A small acidic protein with a greasy patch sets a binder two tasks at once. The target here is a bacterial phosphopantetheine-binding protein, one of a family that carries a phosphopantetheine arm on a conserved serine. The site contains Leu40, Leu42, Ala43, Phe58, Phe62 and Val63, which favor nonpolar partners. Around them sit Glu33, Asp38, Glu50, Asp56 and Glu68, whose negative charges favor positive ones. A binder has to bury the first group without leaving the second unanswered.

Target sequence: MIIKDLEKIIQDINMFKGVDTKIILEDETKLREDLNLDSLDLATLTAKIEDLYGIDIFENGFVNTIGEILIKLEK

The binder is a nanobody, a single antibody domain that reaches its target mostly through three loops, CDR1, CDR2 and CDR3. Its residues are numbered sequentially along the chain, not by an antibody scheme.

Starting nanobody: QVQLQESGGGLVQAGGSLRLSCAKSGRGFIIAVMGWFRQAPGKEREFVAAIAWDDGRTNYADSVKGRFTILRDKGMNTAYLQMNSLEPEDTAVYYCAAIVWSLERGKFGRFWGQGTQVTVSS

A model of the two together, with the target as the first chain:
């Protein structure tokens, strides 16, 4: 499940920062406002998505929700 | 739109140094991250370094740690990559990249520079 892969990536990023919180994502979950990812975390997230799926989530423009990312990964 | 103007590449002997620059232009976008990737002939593009714009935290590829330093000048919207102790294996096209926040869209985007050649001779 793609959304479960994203939950694990974000959970791993948070654990590296010392935050041990279960991550549950919904389509409307916002990267900036809901997940509190700082700038470097965002770069890490996008790099890991490219490693897993070979897809640049920014290729078709701008994103800020999990749903927008899922659309690009599910085709 | 965002443009990333790169400069500073060239030919240098092994052991030498170069400094790359990347200046962002375009209104309505806030820089979140700037950094560099590089691509040598016949190889995949690889991450080199990144700097978070707000707090200045950095991340480096293992292959360049201790030799390369990424810096930013927030007033000039410019990142710099100081490359010391250069080796022939550092030869590549270096691409600046930025993740930005679009004020109009309320979303993130990524932009790439044109690339600059770095050649390290032995």
């Amino acid at each position: 499940m793609i959304i479960k892969d994203l939950e694990k990536i974000i959970q791993d990023i948070n654990m590296f920062k010392g935050v041990d919180t279960k991550i549950i994502l919904e389509d409307e979950t916002k990267l900036r406002e809901d997940l509190n990812l700082d700038s470097l975390d965002l770069a890490t997230l996008t790099a890991k998505i490219e490693d897993l799926y070979g897809i640049d989530i920014f290729e078709n423009g701008f994103v800020n929700t999990i749903g927008e990312i899922l659309i690009k990964l599910e085709k | 739109q965002v443009q990333l103007q790169e400069s500073g590449g060239g030919l240098v002997q092994a052991g030498g140094s170069l400094r790359l620059s990347c200046a962002k232009s375009g209104r309505g976008f806030i820089i979140a991250v700037m950094g560099w990737f590089r691509q040598a002939p016949g190889k995949e593009r690889e991450f080199v370094a990144a700097i978070a714009w707000d707090d200045g935290r950095t991340n480096y590829a293992d292959s360049v740690k201790g030799r390369f330093t990424i810096l930013r000048d927030k007033g000039m919207n410019t990142a710099y990559l100081q490359m010391n102790s250069l080796e022939p294996e550092d030869t590549a096209v270096y691409y600046c990249a930025a993740i930005v926040w679009s004020l109009e869209r309320g979303k993130f985007g990524r932009f790439w520079g044109q690339g600059t050649q770095v050649t390290v001779s032995s």

All structures and outcomes below are computed by a structure prediction model; none has been checked by experiment. Each mutant carries one substitution and is compared with the working design, the best version so far.

## Ala52 to Gly

Ala52 lies in CDR2 of the nanobody, at the edge of the interface, where it makes only slight contact with the target's Ser39 and Leu40. The substitution removes its single methyl group.

Scoring Ala52 to Gly suggests much poorer binding to the target, so the working design keeps Ala52. The model finds no dependable placement for the mutant. Glycine makes a backbone more flexible, and a less settled CDR2 is one possible reason, though such slight contacts don't explain so large a drop.

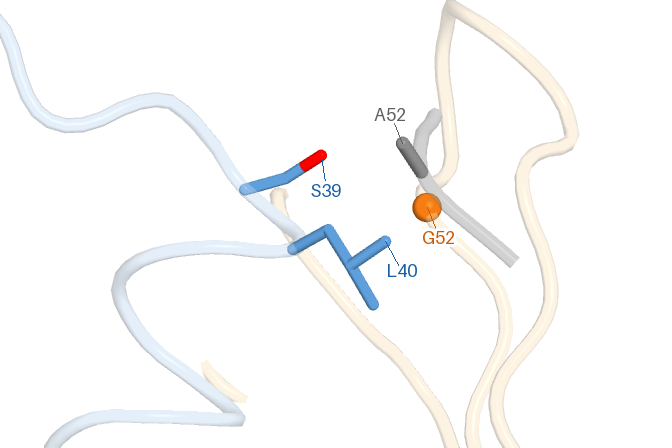
Ala52 to Gly in the nanobody, with the old side chain in gray, the new residue in orange and target residues Ser39 and Leu40 in blue. In every panel, a dashed line is a polar contact in that particular model; the discussion ignores those that don't recur across predictions.

## Arg105 to Tyr

Arg105 is in CDR3, where its side chain lies against the target's Phe62. No acidic partner is seen for its positive charge. The substitution swaps the long charged chain for an aromatic ring.

The Arg105 to Tyr mutant, built from the working design, is predicted to be the stronger binder. Tyr105 still rests on Phe62, so the contact is the same in kind. A likely reason is that an aromatic ring suits a phenylalanine surface better than a charged chain does. Tyr105 is carried forward.

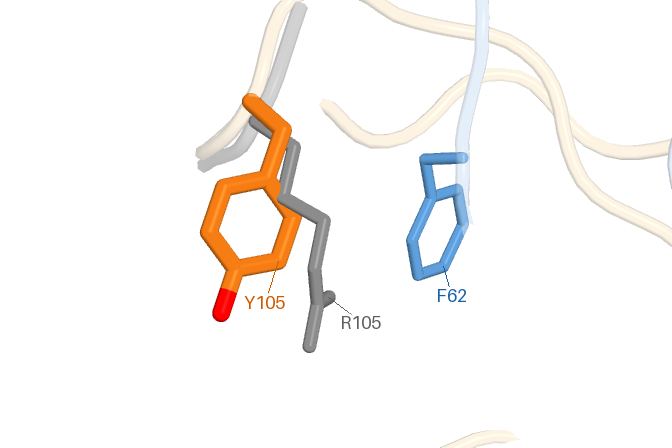
Arg105 to Tyr in the nanobody, beside target residue Phe62.

## Phe108 to Leu

Phe108, in CDR3, sits among the target's Leu31, Arg32, Leu42 and Phe58. Its backbone also hydrogen-bonds with the backbone of the target's Val63. Leucine would stay nonpolar but lose the aromatic ring.

Engineered into the working design, this substitution is predicted to loosen binding to the target severely, and Phe108 stays. The mutant has no reliable predicted pose, so there are no new contacts to read. Leucine is smaller and not aromatic, and probably fills this nonpolar pocket less well.

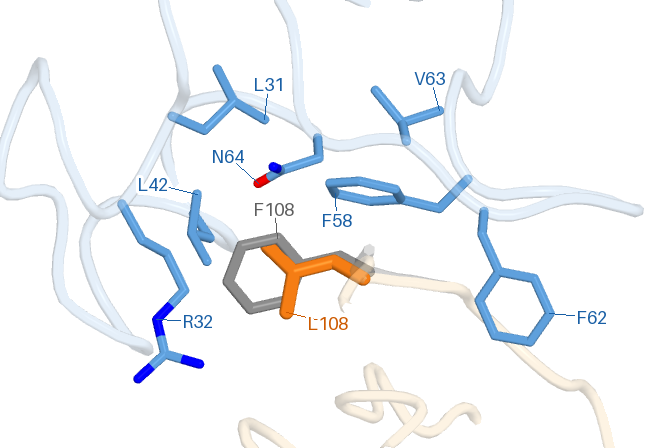
Phe108 to Leu in the nanobody, with target residues Leu31, Arg32, Leu42, Phe58, Phe62, Val63 and Asn64.

## Arg110 to Lys

Arg110, near the end of CDR3, forms a salt bridge with the target's Asp56 and packs against Phe58. Its backbone also hydrogen-bonds with that of Phe58. Lysine keeps the positive charge on a slimmer side chain.

With Arg110 to Lys in place, the binder is predicted to outperform the working design. Lys110 retains the salt bridge, the backbone bond and the Phe58 contact, and now also lies against the target's Glu59. That extra contact between a positive and a negative residue may account for the gain. Lys110 joins Tyr105 in the working design.

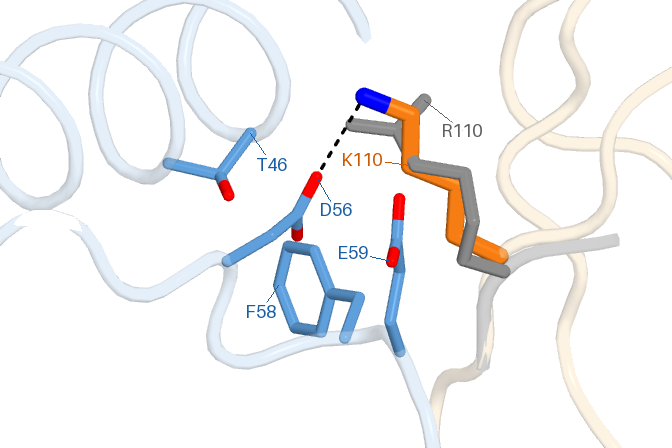
Arg110 to Lys in the nanobody, near target residues Thr46, Asp56, Phe58 and Glu59.

## Ser102 to Pro

Ser102 is a small CDR3 residue resting against the target's Phe62. Proline is nonpolar, which might seem to suit a phenylalanine, but its ring also restricts the backbone.

According to the prediction, Ser102 to Pro makes the binder far worse at holding the target, and Ser102 remains. The model doesn't settle on a trustworthy pose for the mutant. Proline's rigidity probably disturbs the shape CDR3 needs here.

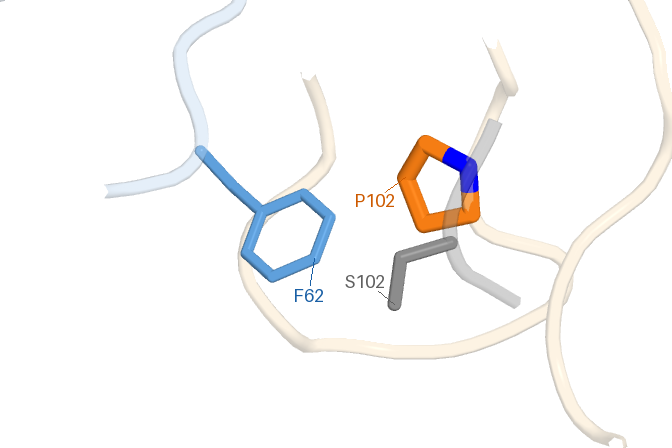
Ser102 to Pro in the nanobody, laid onto the earlier design's pose, with target residue Phe62.

## Asn59 to Arg

Asn59, in CDR2, only grazes the target's Leu40. Arginine is longer and positively charged, and could reach further across the surface.

The Arg59 form of the binder is predicted to grip the target about as tightly as before, and the working design keeps Asn59. The new side chain does find partners: it hydrogen-bonds to the backbone of Leu40, packs against that residue and hydrogen-bonds to Thr44. These additions bring no predicted gain. Perhaps the cost of holding a long, flexible chain in place offsets them.

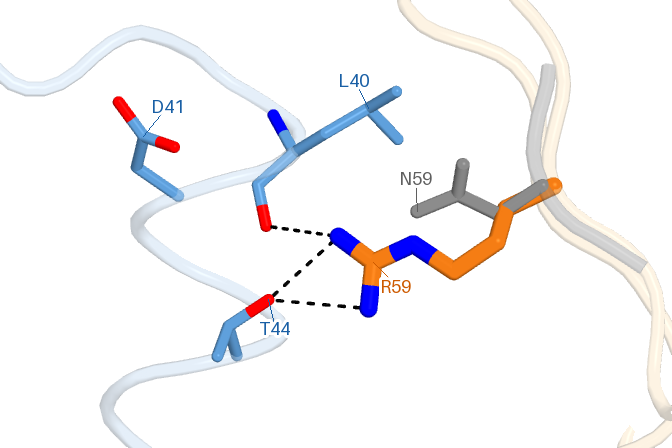
Asn59 to Arg in the nanobody, with target residues Leu40, Asp41 and Thr44.

## Ile99 to Thr

Ile99 is a CDR3 residue that places a branched, nonpolar side chain against the target's Ala43 and Phe58. Threonine is also branched, but it is smaller and carries a hydroxyl group.

Scoring Ile99 to Thr suggests much poorer binding to the target, so Ile99 is retained. No confident arrangement emerges for the mutant. The likely reason is polarity: a hydroxyl is less at home than a hydrocarbon between these two nonpolar residues.

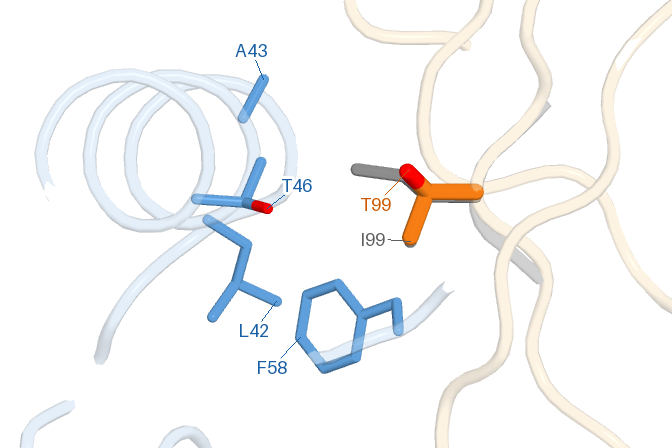
Ile99 to Thr in the nanobody, with target residues Leu42, Ala43, Thr46 and Phe58.

## Lys107 to Arg

Lys107, in CDR3, forms a salt bridge with the target's Glu68 and also lies against Phe62, Val63 and Asn64. Arginine keeps the charge but has a larger, flatter end group.

The Lys107 to Arg mutant, built from the working design, is predicted to be much the weaker binder, and Lys107 stays. Arg107 nonetheless shows the same contacts, including the salt bridge, so the contacts don't explain the result. The bulkier end group may fit less comfortably, but that is only a guess.

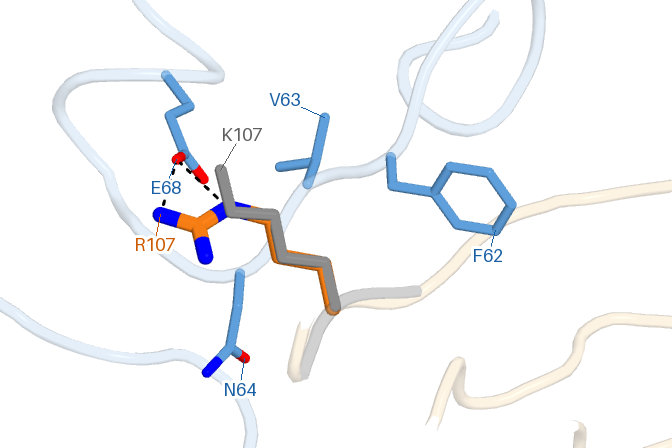
Lys107 to Arg in the nanobody, with target residues Phe62, Val63, Asn64 and Glu68.

## Lys110 to Met

Lys110 now holds the salt bridge with the target's Asp56, packs on Phe58 and Glu59, and shares a backbone hydrogen bond with Phe58. Methionine is also long and flexible, but it has no charge.

Engineered into the working design, this substitution is predicted to loosen binding to the target sharply, and Lys110 is kept. The mutant's pose can't be trusted. Since methionine can't form a salt bridge, the loss of positive charge beside Asp56 is the probable cause.

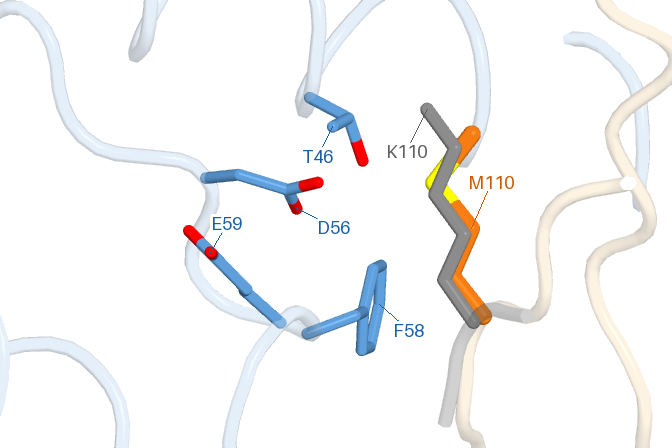
Lys110 to Met in the nanobody, with target residues Thr46, Asp56, Phe58 and Glu59.

## Phe108 to Met

Phe108 still occupies the nonpolar spot formed by Leu31, Leu42 and Phe58 of the target, alongside Arg32. Methionine offers a long, flexible, nonpolar chain in place of the ring.

With Phe108 to Met in place, the binder is predicted to fall far short of the working design, which keeps Phe108. Again no firm pose is found. Like leucine, methionine is nonpolar but not aromatic, so greasiness alone doesn't seem to be enough here.

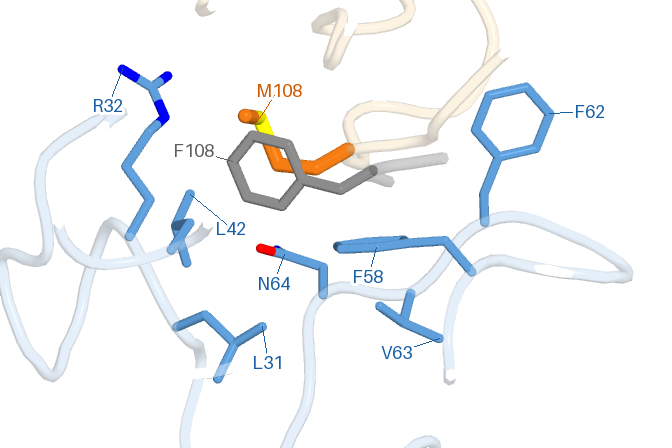
Phe108 to Met in the nanobody, with target residues Leu31, Arg32, Leu42, Phe58, Phe62, Val63 and Asn64.

## Phe108 to Arg

The same position now receives a charged side chain. Arginine could in principle look for one of the target's acids, but it would give up the ring that touches Leu31, Arg32, Leu42 and Phe58.

According to the prediction, Phe108 to Arg makes the binder far worse at holding the target, and Phe108 remains. The model offers no convincing pose. A positive charge is a poor match for a largely nonpolar pocket, and the target's own Arg32 nearby would probably repel it.

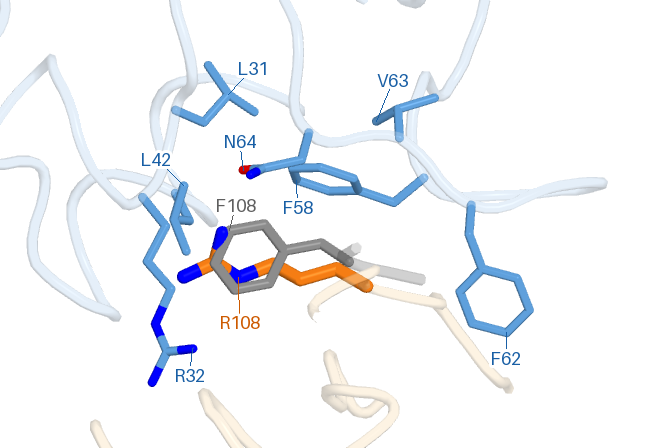
Phe108 to Arg in the nanobody, laid onto the earlier design's pose, with target residues Leu31, Arg32, Leu42, Phe58, Phe62, Val63 and Asn64.

## Arg57 to Gly

Arg57, in CDR2, forms a salt bridge with the target's Asp38 and packs on Leu40. Glycine removes the whole side chain.

The Gly57 form of the binder is predicted to grip the target about as tightly as the working design, which retains Arg57. Only a faint contact with Leu40 survives. The salt bridge with Asp38 therefore seems to add little net strength, perhaps because pairing the charges means giving up their contact with water.

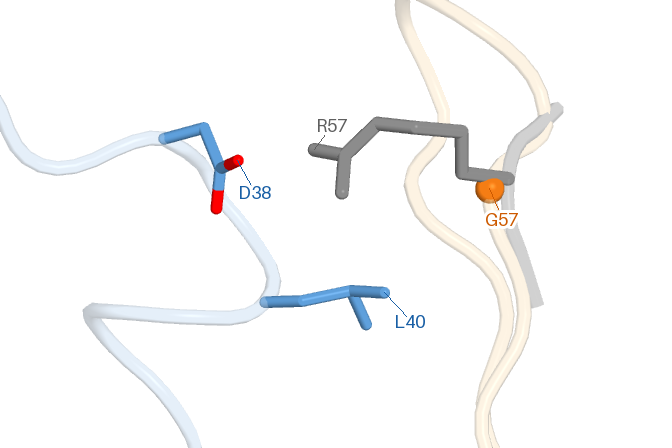
Arg57 to Gly in the nanobody, with target residues Asp38 and Leu40.

## Arg57 to Phe

Here Arg57, with its Asp38 salt bridge and Leu40 contact, gives way to a large aromatic ring.

Scoring Arg57 to Phe suggests much poorer binding to the target, and Arg57 stays. Phe57 still packs on Leu40, but its surroundings shift. Val33 now touches Ala43, Ala52 touches Ser39, and Ile99 loses its contact with Ala43. The binder's Asp55 also comes close to the target's Asp38, placing like charges together. Losing the salt bridge is not a sufficient explanation, since glycine loses it too; the bulk of the ring is the likelier problem.

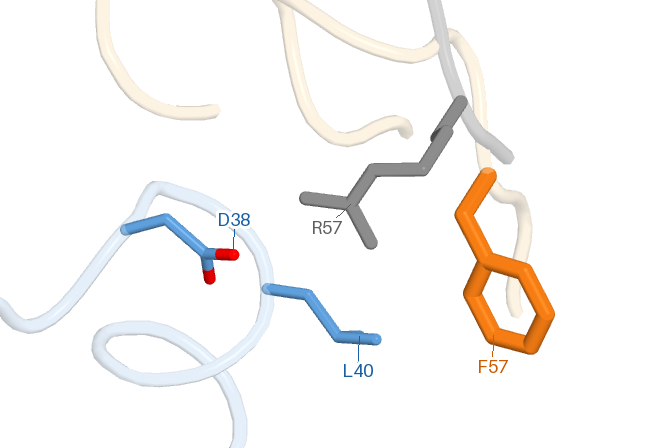
Arg57 to Phe in the nanobody, with target residues Asp38 and Leu40.

## Ile99 to Gln

Ile99 still packs against the target's Ala43 and Phe58. Glutamine is longer and ends in a polar amide.

The Ile99 to Gln mutant, built from the working design, is predicted to be by far the weaker binder, so Ile99 is kept. Its placement on the target is left unresolved. As with threonine, a polar group probably pays a price for being buried against nonpolar neighbors.

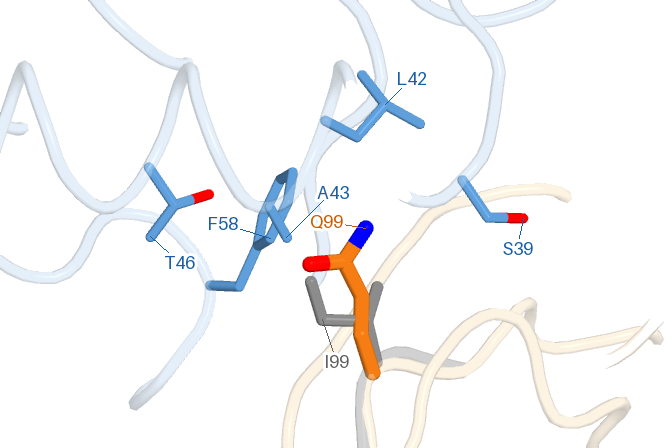
Ile99 to Gln in the nanobody, with target residues Ser39, Leu42, Ala43, Thr46 and Phe58.

## Ile99 to Phe

This substitution keeps position 99 nonpolar but makes it larger, exchanging the branched chain that touches Ala43 and Phe58 for an aromatic ring.

Engineered into the working design, it is predicted to loosen binding to the target greatly, and Ile99 remains. Phe99 keeps both contacts, yet others disappear: the backbone hydrogen bond from Ala32 to Ser39, the one between Lys110 and Phe58, and the hydrogen bond from Trp112 to Glu59. The ring is probably too large for the space, pushing its surroundings out of place.

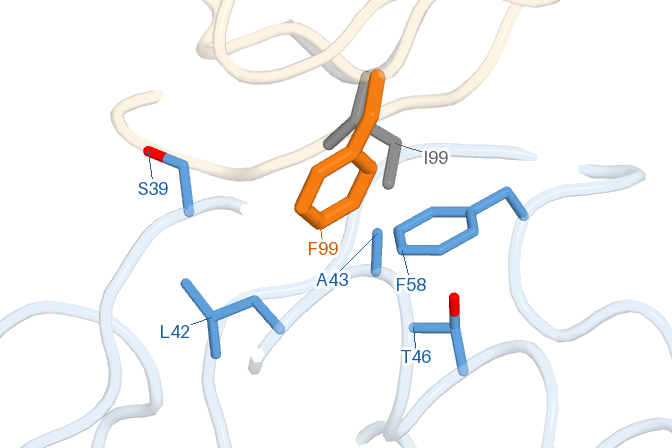
Ile99 to Phe in the nanobody, with target residues Ser39, Leu42, Ala43, Thr46 and Phe58.

## Arg57 to Ala

Alanine replaces Arg57, removing the salt bridge with the target's Asp38 and most of the contact with Leu40, while leaving a methyl group.

With Arg57 to Ala in place, the binder is predicted to perform about like the working design, which keeps Arg57. Ala57 just brushes Leu40. The result matches the glycine mutant and supports the same inference: this salt bridge is worth little overall, and a small residue is tolerated.

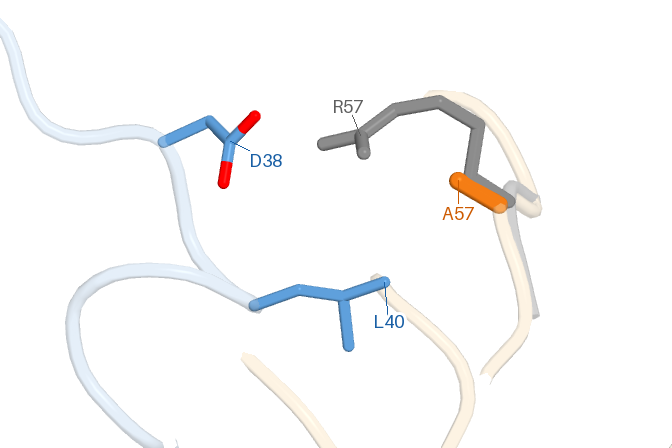
Arg57 to Ala in the nanobody, with target residues Asp38 and Leu40.

## Ser102 to Asp

Ser102 rests against the target's Phe62. Aspartate is somewhat larger and brings a negative charge.

According to the prediction, Ser102 to Asp makes the binder much worse at holding the target, and Ser102 stays. Asp102 still touches Phe62, and the backbone of Gly106 gains a hydrogen bond to Asn64, but Tyr105 loses its own contact with Phe62. A negative charge is a likely liability against a nonpolar ring on an acidic target.

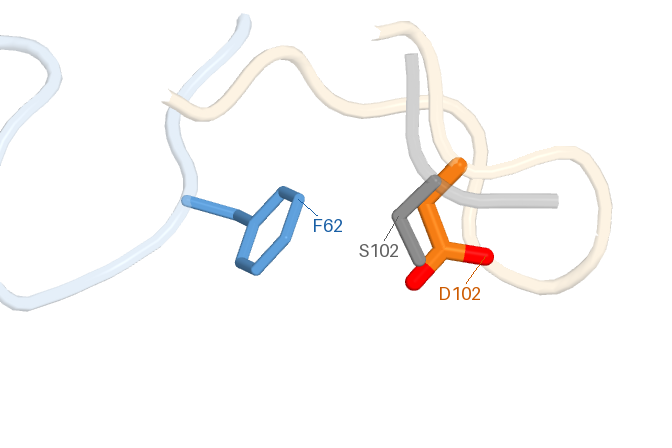
Ser102 to Asp in the nanobody, with target residue Phe62.

## Lys110 to Tyr

Lys110 pairs with the target's Asp56 and lies along Phe58 and Glu59. Tyrosine could offer a ring to Phe58, but no positive charge.

The Tyr110 form of the binder is predicted to grip the target far less tightly, and Lys110 remains. No dependable pose appears. Like methionine, tyrosine can't replace the salt bridge with Asp56, which is the simplest explanation for both results.

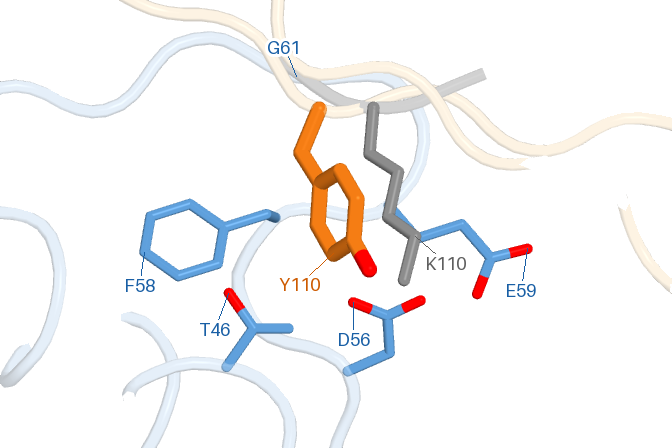
Lys110 to Tyr in the nanobody, with target residues Thr46, Asp56, Phe58, Glu59 and Gly61.

## Asp55 to Gly

Asp55, in CDR2, has no steady contact with the target. Glycine removes its side chain and its negative charge.

Scoring Asp55 to Gly suggests better binding to the target, and Gly55 is carried forward. Gly55 makes no steady contact either. Meanwhile Ala52 no longer packs on Leu40, and two hydrogen bonds are lost, one between the backbones of Lys110 and Phe58 and one from Trp112 to Glu59. The contacts therefore don't explain the gain. Removing a negative charge from a binder that faces an acidic target is a plausible reason.

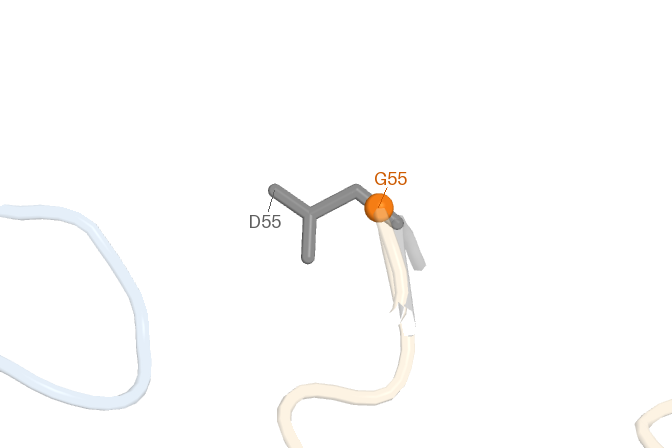
Asp55 to Gly in the nanobody, where no target residue is close enough to be drawn.

## The finished design

The best design overall is the last working design, which combines Arg105 to Tyr, Arg110 to Lys and Asp55 to Gly. It is predicted to bind far better than the starting nanobody, with a confidently modelled interface.

Final nanobody: QVQLQESGGGLVQAGGSLRLSCAKSGRGFIIAVMGWFRQAPGKEREFVAAIAWDGGRTNYADSVKGRFTILRDKGMNTAYLQMNSLEPEDTAVYYCAAIVWSLEYGKFGKFWGQGTQVTVSS

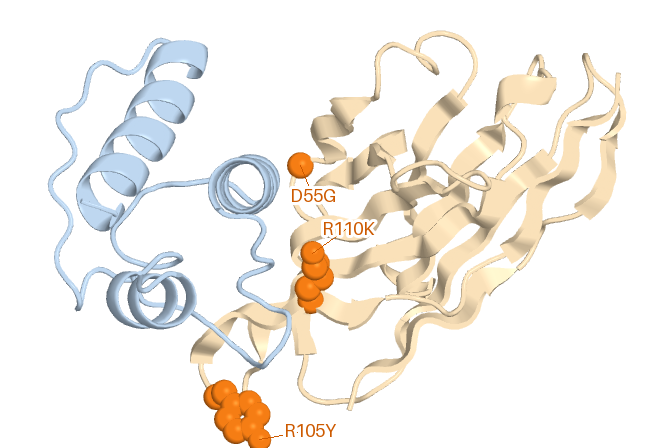
The whole final complex, with the target in pale blue, the binder in pale orange and the side chains that differ from the start as orange spheres.

## What this target wants from a binder

The predictions favor a CDR3 that fills the greasy patch precisely. Position 108 needs phenylalanine: leucine, methionine and arginine all fare far worse beside Leu42 and Phe58. Position 99 needs a nonpolar side chain of medium size, since threonine and glutamine are probably too polar and phenylalanine too large.

Positive charge matters where it meets the right acid. Position 110 favors lysine over arginine next to Asp56, and uncharged methionine or tyrosine should be avoided. Position 107 favors lysine near Glu68, and even arginine is predicted to be costly there, for reasons the contacts don't show.

Against Phe62, the predictions favor tyrosine at 105 and a small serine at 102, with neither proline nor aspartate in its place. In CDR2, alanine at 52 is worth keeping. Position 57 tolerates arginine, glycine or alanine but not phenylalanine, and arginine at 59 adds contacts without a predicted benefit. Glycine is preferred to aspartate at 55, perhaps because an acidic target has little use for another negative charge.

The broader lesson is that counting contacts is a poor guide here. New ones can bring nothing, and a substitution that keeps them all can still be predicted to fail.